Side-chain preferences of a minibinder against a Clostridium Se/S carrier-like protein

The surface this binder covers is one face of a helix, together with the neighbouring strands and a bit of loop, on a putative Se/S carrier protein-like domain-containing protein from Clostridium. The sequence used may be a single domain of that protein. The binder is a helical miniprotein of 72 residues.

Target: MDNSCIAIFASSSSSLHMFKILKDNYLNVELIPTPCTISAGCSRAIKFPSEYLDKIKEYIEDGKLNVKGIYEKVYTSRTFYYKKVY

Starting binder: SSPLAQRIYRELQRRFDAFQRDPSPANRARLRRAGDENLNVYARMVNGKEPASPAEQEALFQIFQRIFAALP

Modelled complex:
Amino acid sequence: MDNSCIAIFASSSSSLHMFKILKDNYLNVELIPTPCTISAGCSRAIKFPSEYLDKIKEYIEDGKLNVKGIYEKVYTSRTFYYKKVY
Amino acid sequence: SSPLAQRIYRELQRRFDAFQRDPSPANRARLRRAGDENLNVYARMVNGKEPASPAEQEALFQIFQRIFAALP
């Protein structure tokens, strides 16, 4: 089971800013295209391990970043879906 | 130094300069496309999957920030 989350931002600028903050704090995160199942836009998202979720929320709240949502990847027997967790 | 990082930086700077001289819809689209296409390669560099020095990565971050700030 791959316990990962993705954070979706309103703009590429917001995504890049948050990505830099997290990398400067040595969190192992990835900048990825936003999955089409979550958003119709061509924005970028930040993928991170689920154990970072509380820390990511702290960074978002402290920085007053305009996040659209955080989704957790939840596996079923043959597939997965995204569950909004923030 | 990384030739790929330097080529990306030069392309981004060229498109940014062109947009600043002439902020037409065509130049805006060209700049946005250059930013979006090269951002994935930049992500690979910061994750250690493409060679780039820390100085090159910082320069790329700064030019990306200027571009995306200009393209809200």

The target helix presents Ser12, Ser13, Leu16, His17, Phe19, Lys20 and Lys23, the loop adds Val29, and the strands supply Glu30 through Pro33 and Arg44. The binder meets them with helices 2 and 3. All structures and binding changes here are computational predictions, not observations. Each trial mutates the reference, meaning the best design so far, and is compared with it.

1. F64L/Q65A changes two helix 3 residues that both rest on target Leu16. It seems from the prediction that this variant binds far more strongly than the starting design, and it becomes the reference. Leu64 and Ala65 only graze the target, while on binder helix 2, Asn40 gains a hydrogen bond to target Arg44, and Tyr42 and Ala43 settle against target Phe19. Less bulk on helix 3 may let helix 2 seat better, though neither mutation can be credited alone.

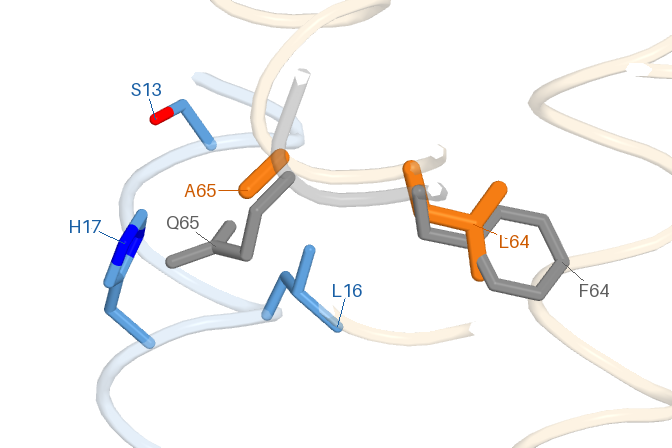
F64L/Q65A beside target Ser13, Leu16 and His17, with old side chains in gray, new ones in orange and target residues in blue. Throughout, dashed lines are the polar contacts of just the one model drawn; some don't hold up in repeat predictions, and the text doesn't count them.

2. E58I replaces a helix 3 glutamate that forms a salt bridge with target Lys20. When introduced into this binder, it has essentially no effect on predicted binding, and the reference stays. Ile58 makes no lasting contact, and binder Asp36 picks up a hydrogen bond to target Ser12. The salt bridge is probably worth little, as is common where water competes for both charges.

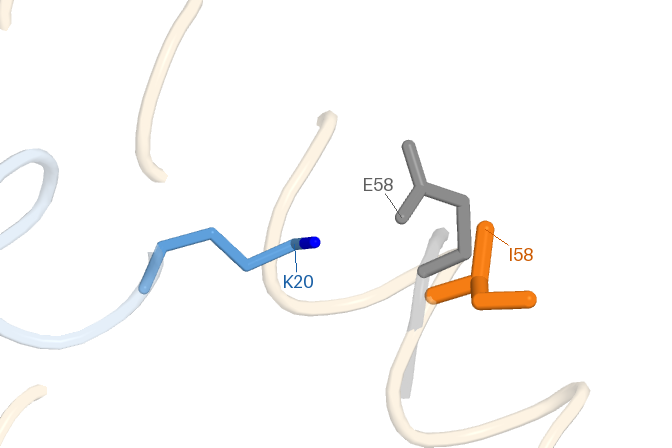
E58I with target Lys20.

3. D36P/N40R alters two helix 2 residues that hydrogen-bond to target Arg44, Asp36 doing so through its backbone. After these mutations, the binder is expected to show a large loss in affinity, so they are dropped. The model cannot place the variant reliably. Proline may distort the helix and arginine may repel target Arg44, but the two effects are not separated.

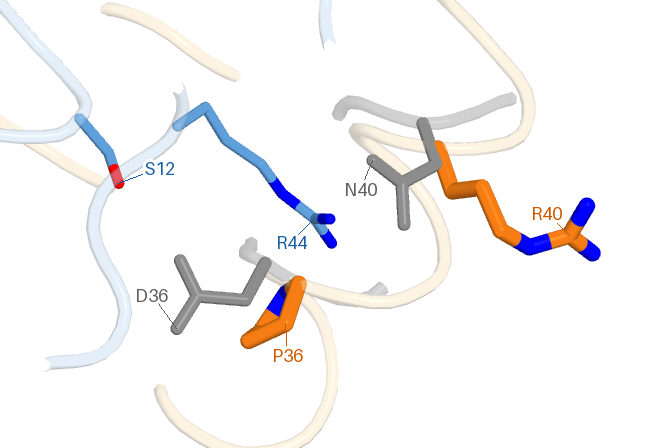
D36P/N40R with target Ser12 and Arg44.

4. L64K puts lysine on helix 3, where leucine lightly brushes target Leu16. The computed consequence is that binding worsens sharply, and Leu64 stays. No dependable bound arrangement emerges. Since phenylalanine and leucine both allow a complex, the likely trouble is a charge in nonpolar surroundings.

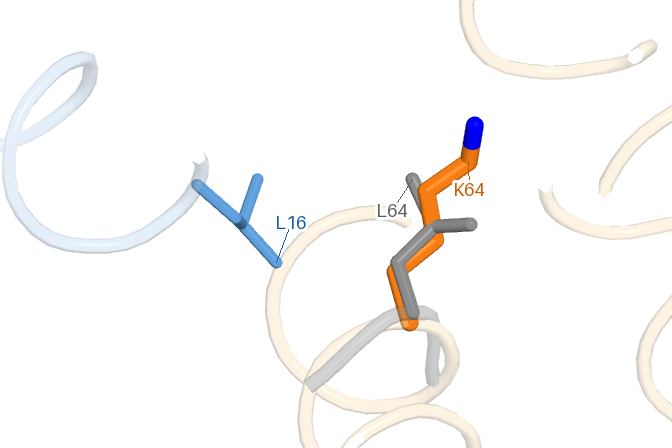
L64K laid onto the reference's pose, next to target Leu16.

5. N40Q adds one methylene to the helix 2 amide that hydrogen-bonds to target Arg44. Following this mutation, the modelled complex shows improved binding, and the variant becomes the reference. Gln40 keeps that bond and adds another to the backbone of target Leu31, while binder Asp36 bonds to target Ser12. The extra length apparently brings the target strand within reach.

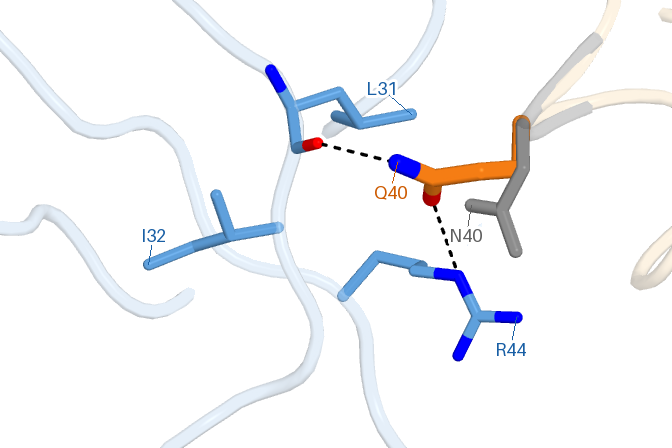
N40Q with target Leu31, Ile32 and Arg44.

6. N47R replaces a helix 2 asparagine that hydrogen-bonds to target Lys23 and to the backbone of target Val29. With it included, the binder is predicted to fall far short of the reference, which stands. Arg47 only skims target Val29 and Glu30, and the hydrogen bonds from binder Asp36 to target Ser12 and binder Gln40 to target Arg44 go too. A short amide can both donate and accept hydrogen bonds, which plausibly suits this spot better than a long cation beside a lysine.

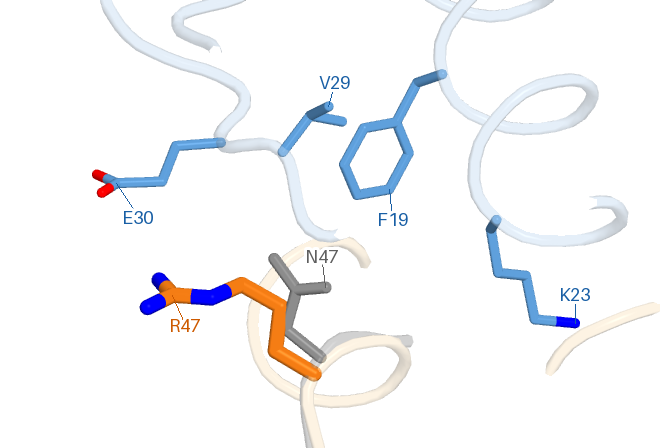
N47R with target Phe19, Lys23, Val29 and Glu30.

7. E58D/F61H shortens the helix 3 partner of target Lys20 and changes the ring lying across target Leu16, His17 and Lys20. The variant appears in the model to bind far less strongly, and is set aside. Its placement is too uncertain to read contacts from. Given the tolerance of E58I, the smaller, more polar ring at 61 is the likelier cause, although it is not tested alone.

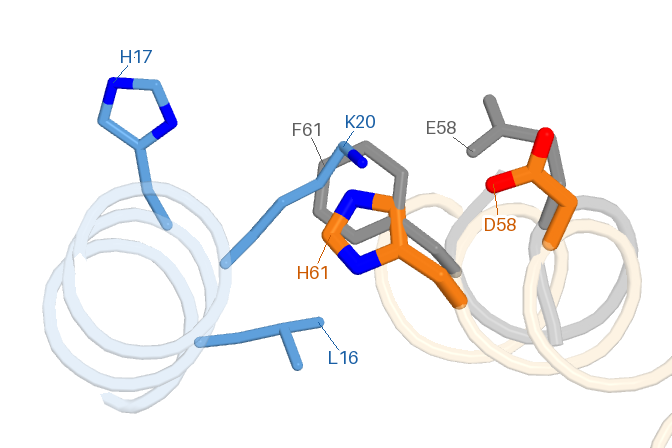
E58D/F61H with target Leu16, His17 and Lys20.

8. F68T swaps out the helix 3 ring that covers target Ser12, Ser13 and Leu16. In this binder it severely impairs predicted binding, so Phe68 stays. Thr68 reaches only target Ser13, and helix 2 contacts shift, with binder Asn47 losing its bond to target Val29. Threonine is probably too small to cover this end of the target helix.

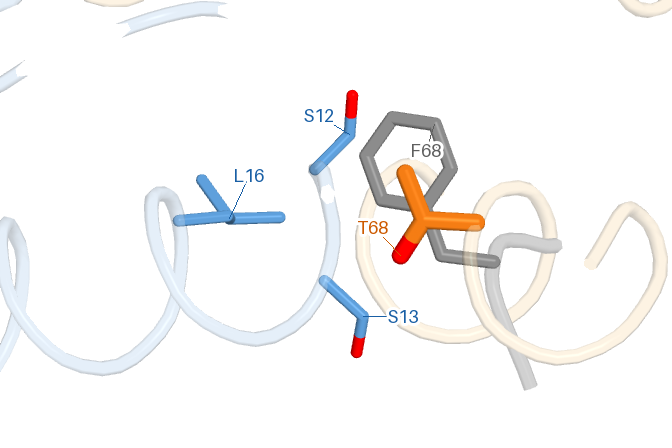
F68T with target Ser12, Ser13 and Leu16.

9. D36V/L64K replaces the helix 2 aspartate bonded to target Ser12 and the helix 3 leucine at the edge of target Leu16. After this pair, computed affinity drops steeply, and the reference is unchanged. There is no trustworthy complex to inspect. L64K alone is enough for such a drop, so this says little about valine at 36.

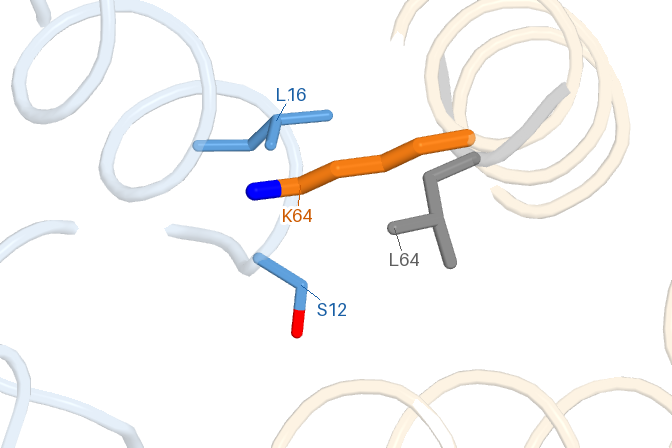
L64K in the double variant, laid onto the reference's pose, with target Ser12 and Leu16.

10. Q40D/Y42F changes two helix 2 residues, the glutamine bonded to target Leu31 and Arg44 and the tyrosine lying against target Leu16 and Phe19. The predicted result is much weaker binding, and neither is kept. The model finds no convincing way to dock the variant. Aspartate is shorter and cannot donate a hydrogen bond, which may outweigh any attraction to target Arg44, but the missing tyrosine hydroxyl could also matter.

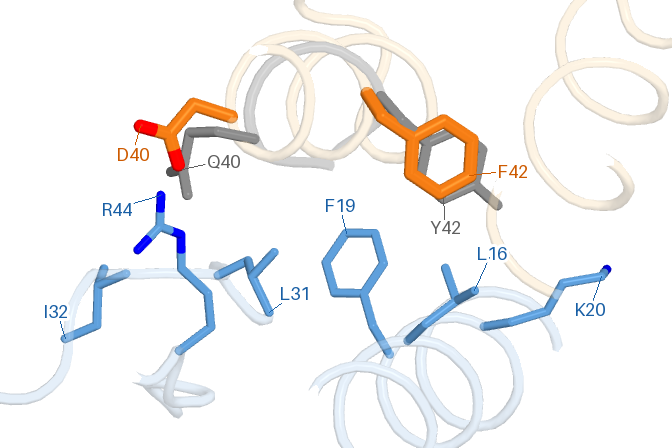
Q40D/Y42F laid onto the reference's pose, with target Leu16, Phe19, Lys20, Leu31, Ile32 and Arg44.

11. L39P substitutes the helix 2 leucine that bridges target Leu16 and Leu31. Following the change, the complex shows greatly impaired binding in the model, and Leu39 stays. Pro39 makes only glancing contact with target Leu31 and Arg44, and nearby hydrogen bonds to target Ser12 and Arg44 disappear. Proline lacks a backbone NH, so it likely disturbs the helix as well as removing nonpolar surface.

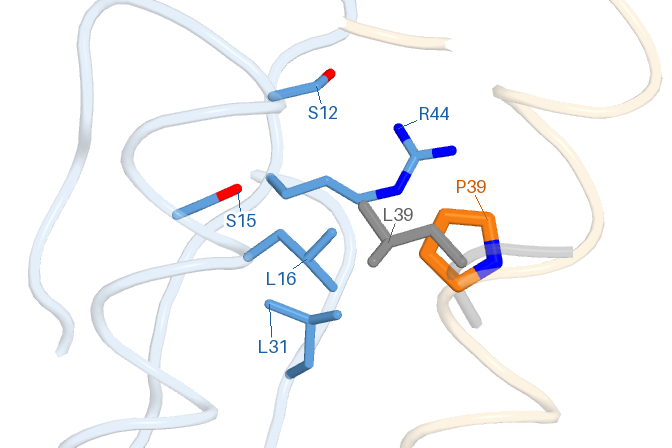
L39P with target Ser12, Ser15, Leu16, Leu31 and Arg44.

12. F61W/A65I enlarges two helix 3 residues, the phenylalanine on target Leu16, His17 and Lys20 and the alanine that just reaches Leu16 and His17. With both included, the binder is expected to underperform the reference, so they are not carried forward. Yet Trp61 keeps the ring's contacts and bonds to the backbone of target Leu16, and Ile65 presses on target Ser13, Leu16 and His17. Meanwhile, helix 2 loses hydrogen bonds to target Ser12 and Arg44, and its Leu39 leaves target Leu31. Bulk on helix 3 may unseat helix 2, mirroring trial 1.

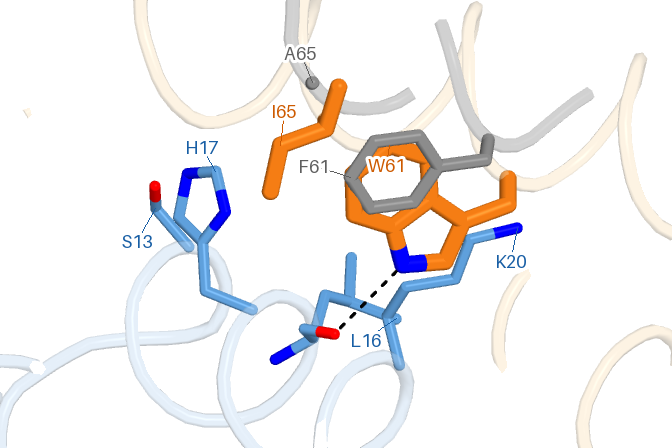
F61W/A65I with target Ser13, Leu16, His17 and Lys20.

13. A43I enlarges the helix 2 alanine that sits against target Phe19 and Leu31. This variant seems, by prediction, to bind far more weakly, and Ala43 stays. Ile43 holds on to target Leu31 but loses Phe19, and binder Leu39 comes off target Leu16. A branched side chain probably props the helix away where alanine allows a close approach.

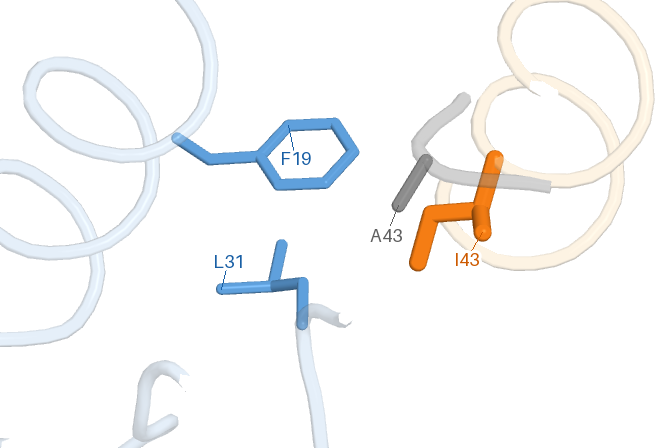
A43I with target Phe19 and Leu31.

14. L39Q puts an amide in place of the helix 2 leucine between target Leu16 and Leu31. Introduced here, it strongly reduces modelled binding and is discarded. Gln39 still meets target Leu31 but not Leu16, and binder Asp36 loses its bond to target Ser12. Glutamine is comfortable in helices, so this points to a need for nonpolar packing more clearly than proline does.

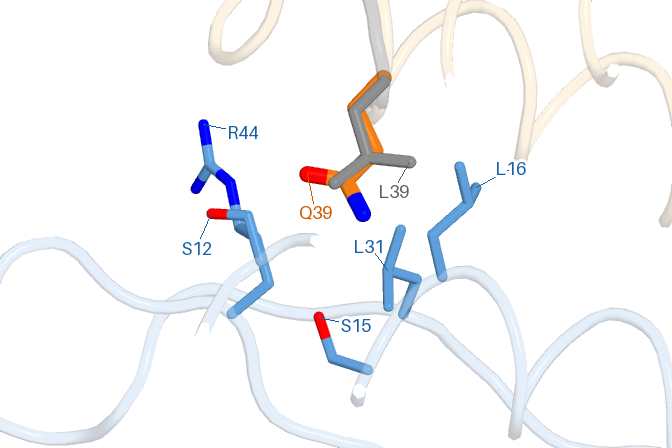
L39Q with target Ser12, Ser15, Leu16, Leu31 and Arg44.

15. F61L trades the helix 3 ring on target Leu16, His17 and Lys20 for an aliphatic side chain. After it, the binder shows a large predicted loss in affinity, and Phe61 stays. No reliable complex is available to explain why. Hydrophobicity alone is apparently insufficient, and the ring's broad, flat shape may be what counts.

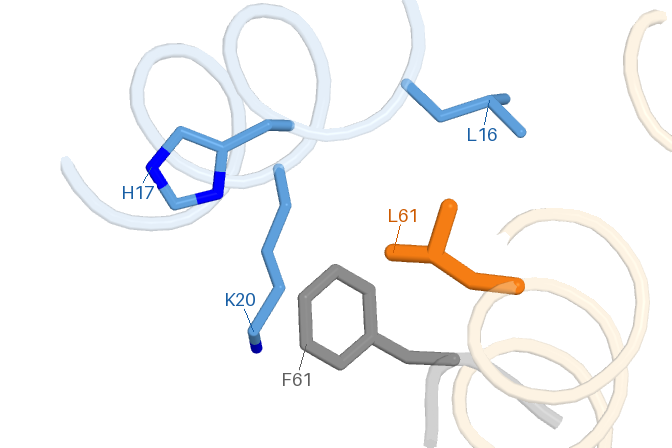
F61L with target Leu16, His17 and Lys20.

16. E58K reverses the charge of the helix 3 residue paired with target Lys20. The computed outcome is that binding holds about level, and the reference stays. Lys58 has no persistent target contact. As with E58I, the salt bridge looks dispensable, and a flexible lysine can presumably turn toward solvent.

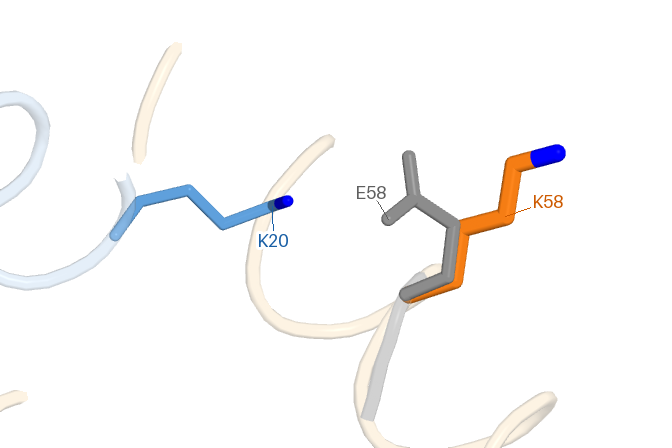
E58K with target Lys20.

17. Q40I replaces the helix 2 glutamine that hydrogen-bonds to target Arg44 and the backbone of target Leu31. With it included, the binder is predicted to outbind the reference, and it takes over that role. Ile40 lies against target Leu31, Ile32 and Arg44. That arginine also gains a hydrogen bond from the backbone of binder Asp36 and contact with binder Leu39, while binder Glu58 loses its salt bridge. Nonpolar packing on the strand seems to be worth more than the amide's hydrogen bonds.

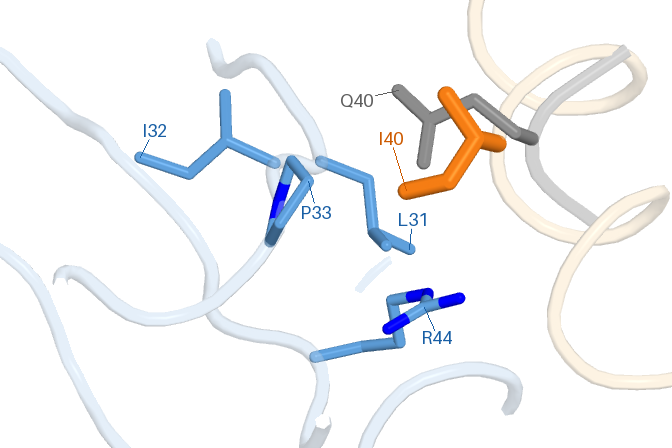
Q40I with target Leu31, Ile32, Pro33 and Arg44.

The best design overall is the trial 17 variant. It carries N40I/F64L/Q65A relative to the start, is predicted to bind far better, and has a confidently modelled interface.

Final binder: SSPLAQRIYRELQRRFDAFQRDPSPANRARLRRAGDENLIVYARMVNGKEPASPAEQEALFQILARIFAALP

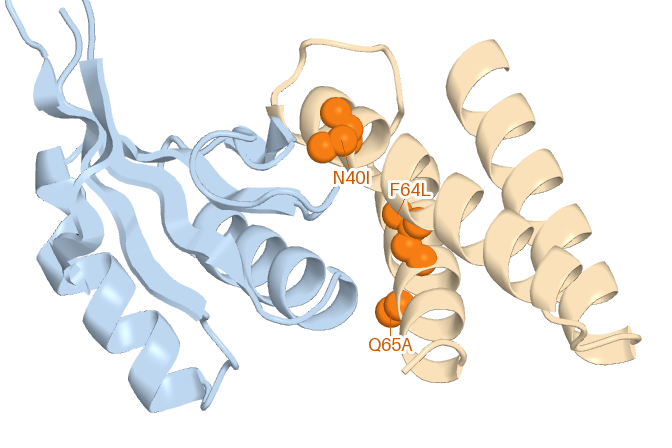
The final complex, with the target in pale blue, the binder in pale orange and the N40I/F64L/Q65A side chains as orange spheres.

The predictions favor a binder that covers target Leu16, Phe19 and Leu31 with closely fitted nonpolar side chains. On binder helix 2, that means leucine at 39, isoleucine at 40 and a small alanine at 43, with Tyr42 and Val46 also resting on target Phe19, though neither is tested alone. Polar contacts flank this patch: binder Asp36 bonds to target Ser12 and Arg44, and the short amide of binder Asn47 to target Lys23 and Val29. On helix 3, the predictions prefer phenylalanine at 61 and 68, with the compact Leu64 and Ala65 pair between them, while position 58 is permissive.

They argue against proline or glutamine at binder position 39, extra bulk at 43, arginine at 47, lysine at 64, smaller replacements for either phenylalanine, and enlarging 61 and 65 together. Added contacts on one helix appear useful only if the other helix stays seated.